The binder covers a mostly helical surface of an MTH1187 family thiamine-binding protein from unclassified Cyanobacteriota. Hydrophobic side chains lie among charged and polar ones here, and neighbouring loops offer exposed backbone for hydrogen bonding.

Target sequence: MPHVLVQVHLVPIGTGSTSVSRYVAAAEKVLRAQAERYGIKHQLHPMSSTLEGDLDAIYAVVRQMQEAMFVEGALRVSTSLRIDDRRDKPPRAMGSKVDSVNAKL

Starting binder sequence: SNEARAEYDAALREFASKMVERRLEYLKENGISGDPSEETLEAFKEKMAPDYKAFKETMARLEAKI

Predicted structure:
């Protein structure tokens, strides 16, 4: 059961506006509602969200976030995932990855 | 459970698919062939308000089962 870090970026299309915040909010509401139940840690950033947890659970929640944007009014959603799946060492928390880099600066 | 999570996921997918279909029909009925305005999308959402209400209630019930 791979424990991973994922950066997810969703872009709603066909919304009639250059503003995306209500669509991001719709996806974020789903993420917040599901993350605890799936054991997913999450952090919202200005350009993306970082998720940490079971890979299969993350795929399921990302699919739900996409559907939430269609519910909100999008006609097309472009989704990008970057997955860090490390299996040669114990999984790292997202804060510990940043800490490790900071320690080497 | 996996069954409860699958039920939630299926309900969400089904409603999203239905709303996209109905939204495209609404745009066609109103002669809109390009990207709809934000005002048009809000008007659609208001027209479908009972469906959105029922959806929110359904999802809250299913969420409680997870």
């Amino acid at each position: 059961m791979p424990h991973v870090l994922v950066q997810v970026h969703l872009v709603p299309i066909g919304t009639g506006s250059t503003s995306v915040s209500r669509y991001v909010a719709a996806a974020e509401k789903v993420l917040r509602a599901q993350a605890e139940r799936y054991g997913i840690k999450h952090q919202l950033h200005p350009m993306s969200s970082t998720l940490e947890g079971d890979l299969d659970a993350i795929y399921a929640v990302v699919r739900q976030m996409q559907e939430a944007m269609f519910v909100e009014g999008a006609l097309r959603v472009s989704t990008s995932l970057r997955i860090d799946d490390r299996r040669d060492k114990p999984p790292r928390a997202m804060g510990s990855k940043v800490d490790s880099v900071n320690a080497k600066l | 459970s996996n069954e409860a999570r699958a039920e939630y996921d299926a309900a969400l997918r089904e409603f999203a698919s239905k709303m996209v279909e109905r939204r495209l029909e609404y745009l066609k009925e109103n002669g809109i062939s390009g990207d709809p305005s934000e005002e048009t999308l809000e008007a659609f959402k208001e027209k479908m308000a009972p469906d959105y209400k029922a959806f929110k209630e359904t999802m809250a019930r299913l969420e409680a089962k997870i």

Every gain, loss or tie described here is a computed estimate rather than a measurement, as is every structure.

The binder has 66 residues, forming two helices joined by a loop. Its first helix runs past target Tyr38, Gln64, Glu67 and Phe70, and both helices meet target Val71. Each mutant is built from the current lead, the best design so far, and compared with it.

The first mutant, p.Arg5Glu, is predicted to leave binding about the same. Binder Arg5, early in the first helix, rests against target Tyr38. Glutamate keeps that contact, hydrogen-bonds to the tyrosine and forms a salt bridge with target Arg37. These pairings bring no net benefit, perhaps because exposed polar groups are already well served by water. The starting design stays the current lead.

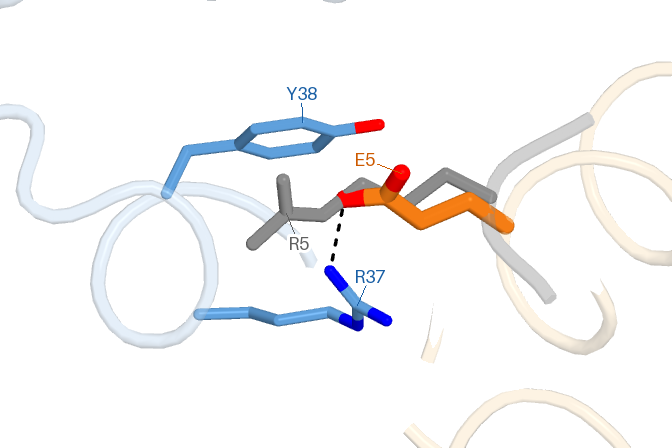
The edit p.Arg5Glu beside target Arg37 and Tyr38, with the old side chain gray, the new one orange and target residues blue. Throughout, dashed lines are the polar contacts of just the one model drawn; only those that persist from model to model count as bonds in the text.

With p.Leu24Glu, predicted binding is again essentially unchanged. Binder Leu24, in the first helix, lies against target Leu75, whereas glutamate finds no lasting partner. Binder Arg23 also loses its hydrogen bond to the backbone of target Ala74. The leucine pairing appears dispensable, but the edit offers no advantage and is dropped.

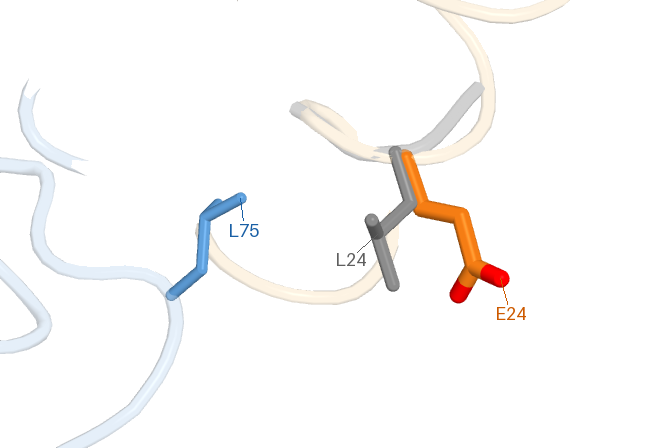
The edit p.Leu24Glu near target Leu75.

The edit p.Leu41Met makes little predicted difference to binding. In the binder's second helix, Leu41 sits against target Thr15; the more flexible methionine only grazes Gly14, Thr15 and Gly73. The Arg23 bond to target Ala74 goes, as does the contact between binder Pro36 and target Leu75. These losses seem tolerable, and the current lead stands.

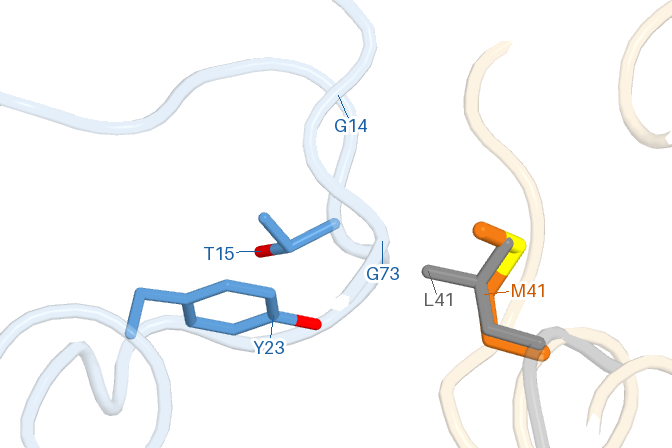
The edit p.Leu41Met among target Gly14, Thr15, Tyr23 and Gly73.

The mutant p.Arg13Leu/p.Leu24Phe/p.Glu42Ser/p.Glu63Lys is predicted to diminish binding sharply. No reliable bound arrangement emerges, so we must reason from the old contacts. Serine cannot keep binder Glu42's salt bridge with target Arg22, and Lys63 may bring positive charge near target Arg37. Leu13 puts a nonpolar group where arginine met target Arg63 and Glu67, while Phe24 adds bulk by Leu75. Any could contribute, and none is kept.

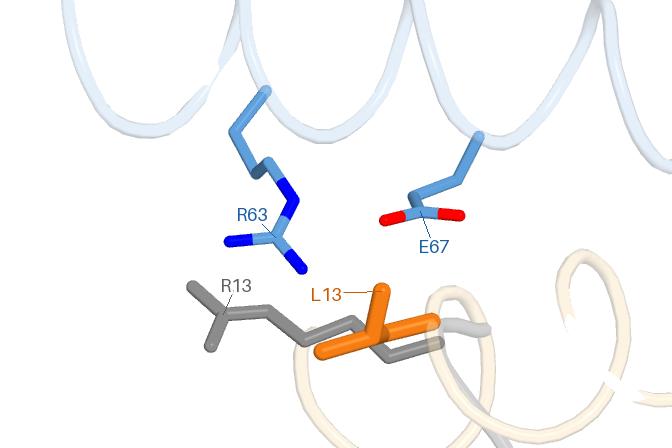
The edit p.Arg13Leu, overlaid on the earlier design's pose, with target Arg63 and Glu67.

A large drop in predicted binding also follows p.Leu12Asn/p.Tyr52Trp/p.Glu63Leu/p.Ala64Asp, which is set aside. Its placement on the target is uncertain. Binder Leu12 had nestled against target Gln64 and Glu67, and asparagine offers less nonpolar surface. Binder Tyr52 had both touched target Val71 and hydrogen-bonded to its backbone, a geometry tryptophan is unlikely to reproduce. Binder positions 63 and 64 had little contact to lose, though their share cannot be separated.

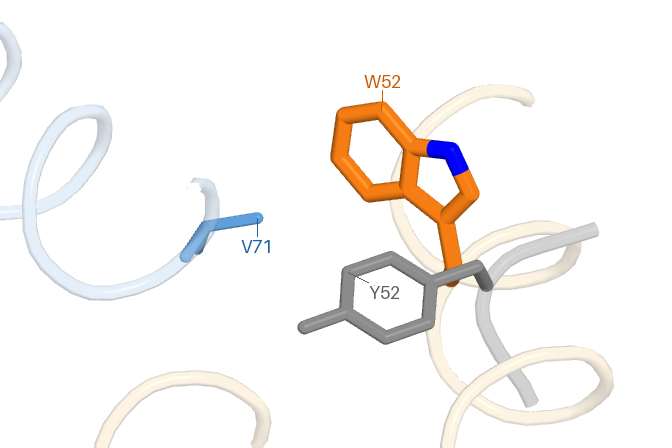
The edit p.Tyr52Trp, superimposed on the earlier design's pose, with target Val71.

Next, p.Leu12Val/p.Leu41Phe/p.Tyr52Phe is predicted to diminish binding, and it too is discarded without a dependable pose. These edits look conservative, yet valine shortens binder position 12, Phe41 needs more room by target Thr15, and Phe52 lacks the hydroxyl that reaches the backbone of target Val71. Preserving a side chain's general character need not preserve its fit.

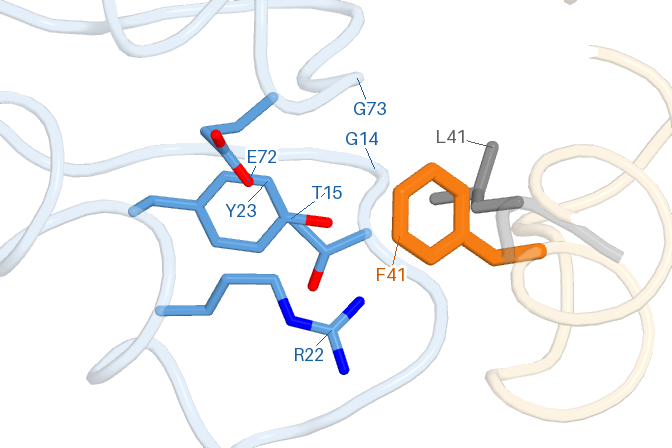
The edit p.Leu41Phe with target Gly14, Thr15, Arg22, Tyr23, Glu72 and Gly73.

On its own, p.Phe55Thr is predicted to diminish binding. Binder Phe55, in the second helix, helps cover target Val71, and with threonine the complex can no longer be modelled with confidence. A small polar residue probably leaves that hydrophobic spot poorly covered, and may also loosen the binder's own core. Phenylalanine stays.

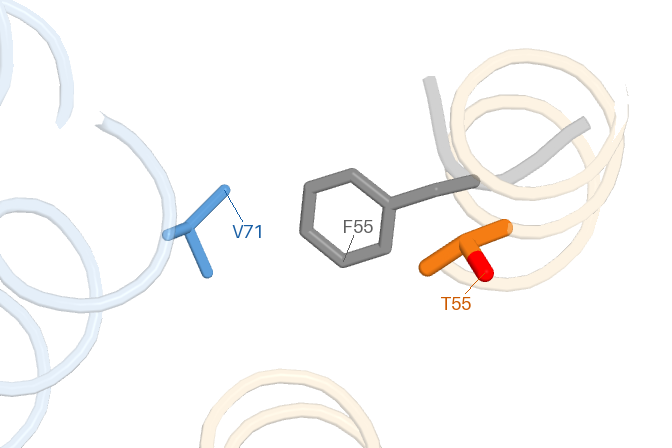
The edit p.Phe55Thr near target Val71.

The mutant p.Arg5Lys/p.Asp9Ser/p.Arg13Ser is predicted to boost binding. Along the binder's first helix, Lys5 touches target Arg37 as well as Tyr38, and Ser9 settles against target Gln64, which aspartate only brushed. Arg13 had held a positive charge close to target Arg63; serine removes it and hydrogen-bonds to target Glu67.

Elsewhere, binder Leu12 reaches target Val30, Glu63 meets target Ala33, and Leu62 gains a backbone hydrogen bond to target Arg37, although Ile66 leaves that arginine. Less repulsion and a closer fit are plausible reasons, but no single edit can claim the gain. All three pass into the current lead.

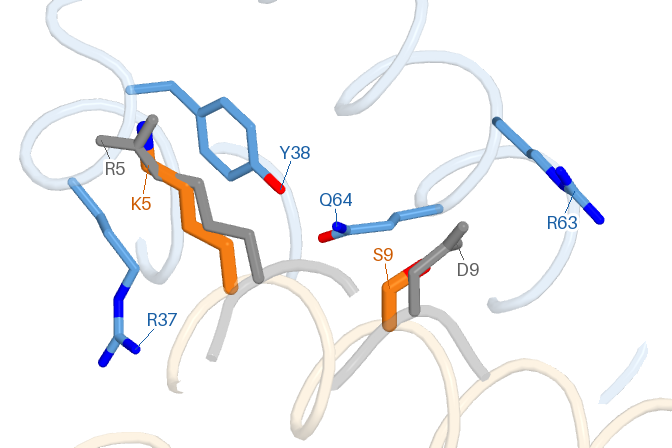
The edits p.Arg5Lys and p.Asp9Ser with target Arg37, Tyr38, Arg63 and Gln64.

Adding p.Glu63Gly leaves predicted binding roughly level. Near the end of the binder's second helix, glycine gives up the contact with target Ala33 but retains a backbone hydrogen bond to Arg37, which needs no side chain. Other contacts trade off: binder Leu12 loses target Val30, for example, while Ser9 gains a hydrogen bond to target Gln64. The edit is not adopted.

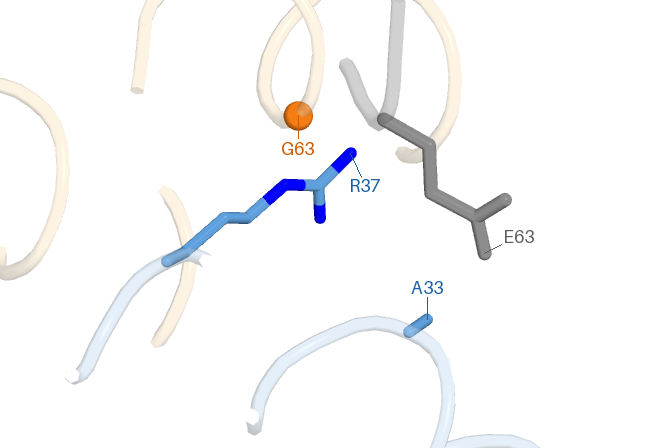
The edit p.Glu63Gly beside target Ala33 and Arg37.

For p.Tyr8Thr/p.Pro36Glu/p.Leu41Gly, the prediction is greatly diminished binding, with no trustworthy pose. Binder Tyr8 had spanned target Gln34 and Gln64, probably beyond threonine's reach. Binder Pro36 had touched target Leu75 and made a backbone hydrogen bond with Gly16, and its ring may help shape the loop for this. Glycine removes the side chain that met target Thr15. The current lead is retained.

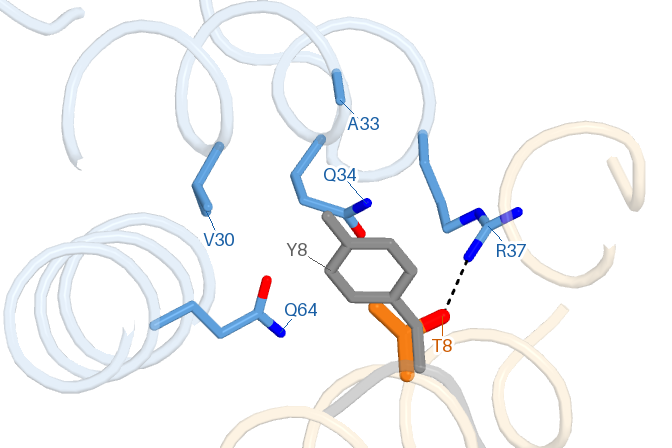
The edit p.Tyr8Thr with target Val30, Ala33, Gln34, Arg37 and Gln64.

The single edit p.Ala49Ser is predicted to boost binding. Neither alanine nor serine at this position in the binder's second helix makes a persistent target contact, so the contacts do not explain the gain. Ser49 joins the current lead.

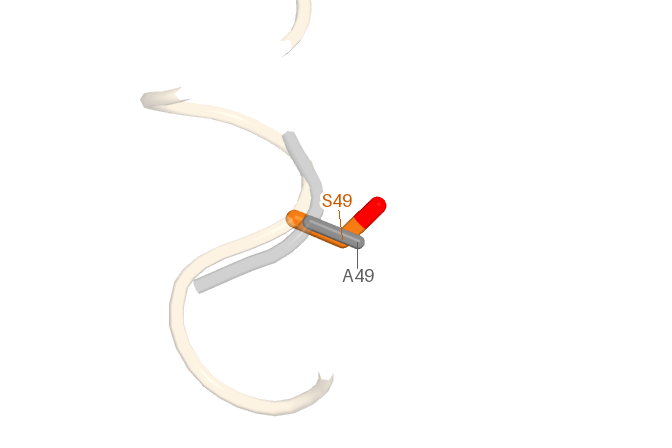
The edit p.Ala49Ser, with no target residue near enough to be drawn.

The combination p.Ser9Asp/p.Leu12Met/p.Phe15Leu is predicted to diminish binding severely and yields no credible arrangement. It returns a charge to the binder position beside target Gln64, replaces the leucine that fits among target Val30, Gln64 and Glu67, and removes an aromatic ring from target Val71. Aspartate was accommodated in the starting design, which casts some suspicion on the two hydrophobic swaps. None is carried forward.

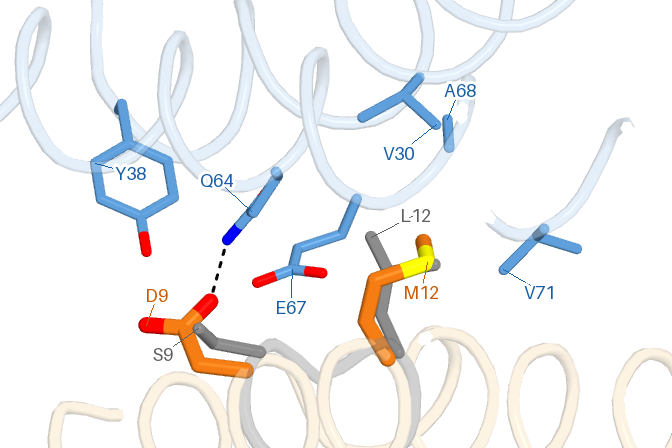
The edits p.Leu12Met and p.Ser9Asp with target Val30, Tyr38, Gln64, Glu67, Ala68 and Val71.

With p.Lys5Arg/p.Ala6Glu/p.Ser13Arg/p.Leu24Ala, binding is predicted to diminish. Binder Arg5 keeps lysine's partners, and position 6 stays clear of the target. Arg13, however, loses serine's hydrogen bond to target Glu67 and again approaches the like charge of Arg63. Ala24 lets go of target Leu75, and the bonds from binder Arg23 to target Ala74 and binder Leu62 to target Arg37 disappear. Since losing the Leu75 contact was tolerated earlier, Arg13 is a reasonable but unproven suspect. The mutant is dropped.

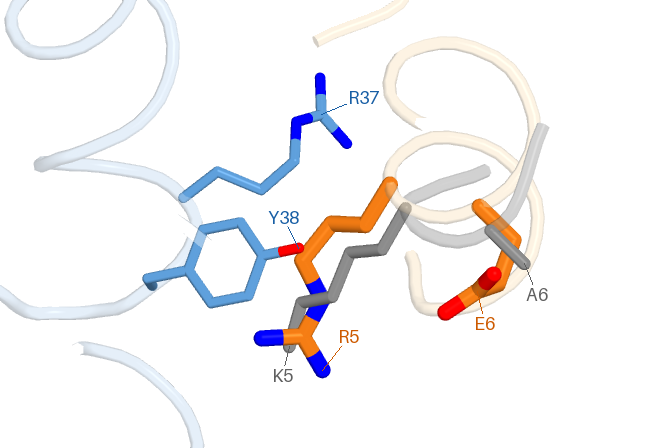
The edits p.Lys5Arg and p.Ala6Glu near target Arg37 and Tyr38.

The mutant p.Lys5Arg/p.Ala16Val/p.Arg23Glu/p.Leu62Lys brings a steep predicted loss of binding and an unresolved pose. Binder Arg23 had hydrogen-bonded to the backbone of target Phe70, Val71 and Ala74, where a helix ends. Exposed carbonyl oxygens there suit arginine and would repel glutamate. This is a likely cause, though Val16 might crowd target Glu67, and Lys62, like Arg5, sits near target Arg37. The current lead holds.

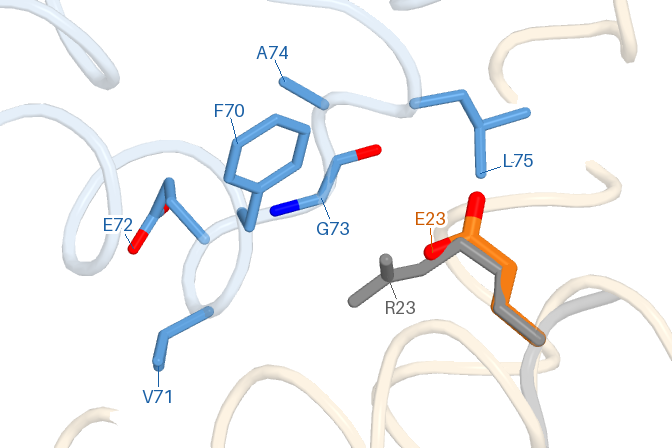
The edit p.Arg23Glu, laid onto the earlier design's pose, with target Phe70, Val71, Glu72, Gly73, Ala74 and Leu75.

The edit p.Glu38Ala is predicted to diminish binding. At the start of the binder's second helix, Glu38 lightly touches target Thr15, Gly16, Ser17 and Arg22; alanine no longer reaches the last two. Distant contacts shift as well, with binder Leu12 leaving target Val30 and Glu63 gaining a salt bridge to target Arg37. Glutamate is kept, and its charge near Arg22 may matter more than its faint contact suggests.

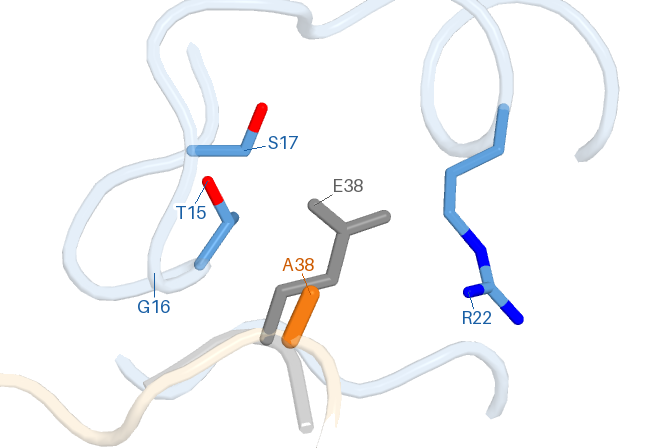
The edit p.Glu38Ala with target Thr15, Gly16, Ser17 and Arg22.

Tried again with Ser49 present, p.Glu63Gly is now predicted to diminish binding and is not retained. As before, the backbone bond to target Arg37 survives while the Ala33 contact goes. This time binder Pro36 also leaves target Leu75, and Ser9 gains no hydrogen bond. The differences are modest, but they suggest that an edit's effect depends on its background.

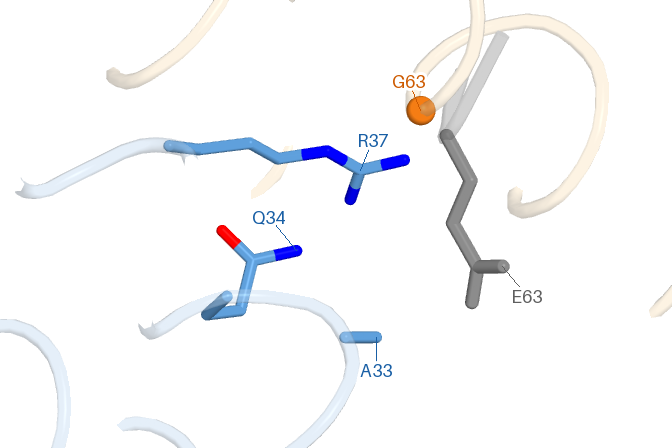
The edit p.Glu63Gly with target Ala33, Gln34 and Arg37.

Predicted binding falls a long way with p.Leu24Phe/p.Asp35Pro/p.Phe55Met/p.Leu62Val, and no convincing pose remains. The binder loses another of its rings on target Val71, echoing the earlier edit of Phe55. Pro35 could also distort the loop by target Gly14, Phe24 could crowd Leu75, and Val62 could unsettle the helix end that bonds to Arg37. All four are discarded.

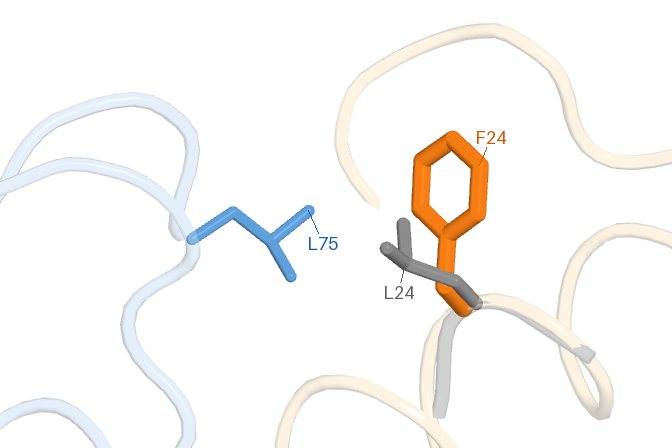
The edit p.Leu24Phe next to target Leu75.

The mutant p.Glu21Lys/p.Leu24Val/p.Pro50Lys/p.Ile66Pro is predicted to boost binding. Binder positions 21, 50 and 66 have no stable target contact before or after, and Val24 only skims target Leu75. The gains appear around the loop: binder Pro36 meets target Gly14, and Glu38 rests on and hydrogen-bonds to target Ser17. The effect may be indirect, perhaps through removing a proline from within the second helix, but the edits cannot be disentangled. Together they enter the current lead.

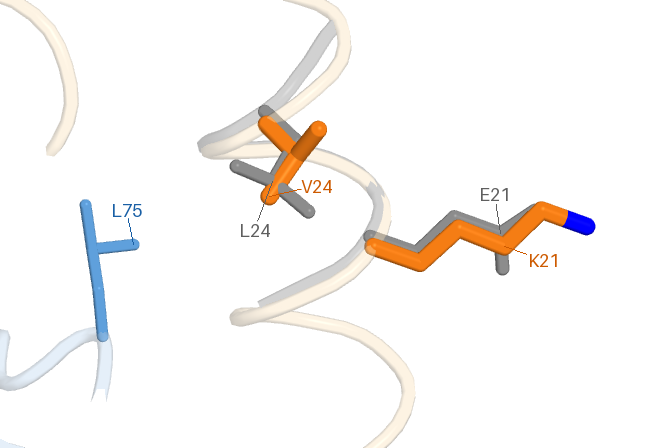
The edits p.Leu24Val and p.Glu21Lys with target Leu75.

The mutant p.Tyr8Asp/p.Ser13Asp/p.Phe15Ile is predicted to diminish binding markedly. The binder takes up a different pose, in which Asp8 and Ile15 lack the contacts their aromatic predecessors made with target Gln34, Gln64 and Val71. Asp13 trades its position's bond with target Glu67 for a salt bridge with Arg63 and hydrogen bonds to Tyr38 and Gln64. These polar gains apparently cannot make up for the lost fit, and the edits are dropped.

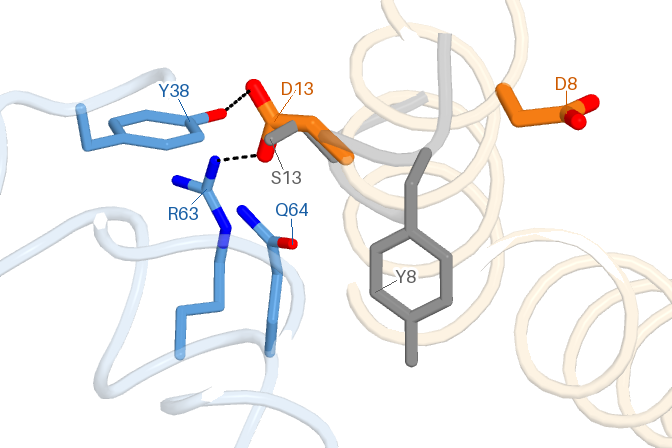
The edits p.Ser13Asp and p.Tyr8Asp, with the old binder laid onto the new pose, near target Tyr38, Arg63 and Gln64.

The best design overall carries p.Arg5Lys/p.Asp9Ser/p.Arg13Ser/p.Glu21Lys/p.Leu24Val/p.Ala49Ser/p.Pro50Lys/p.Ile66Pro. It is predicted to bind far better than the starting design, with a confidently modelled interface.

Final binder sequence: SNEAKAEYSAALSEFASKMVKRRVEYLKENGISGDPSEETLEAFKEKMSKDYKAFKETMARLEAKP

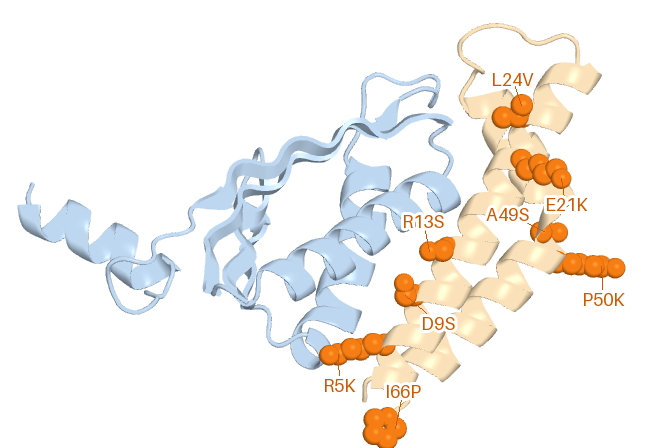
The whole final complex, with the target pale blue, the binder pale orange and side chains that differ from the start as orange spheres.

For this target, the predictions favor covering Val71 with the binder's aromatic Phe15, Tyr52 and Phe55, with the tyrosine also bonding to the target backbone. They favor Tyr8 across target Gln34 and Gln64, Leu12 among Val30, Gln64 and Glu67, and Arg23 facing the backbone around Phe70 to Ala74. Phe55 is the only one of these tested alone, so the case for the others rests on combined edits and modelled contacts.

Around this centre, the predictions favor small polar residues at binder positions 9 and 13, Pro36 against the target loop, and acidic Glu38 and Glu42 toward target Ser17 and Arg22. Binder positions 5, 24 and 41 tolerate some substitution. The changes to avoid appear to be stripping away the aromatic rings, reversing the charge of Arg23, placing a positive residue beside target Arg63, and trading a close fit for extra salt bridges.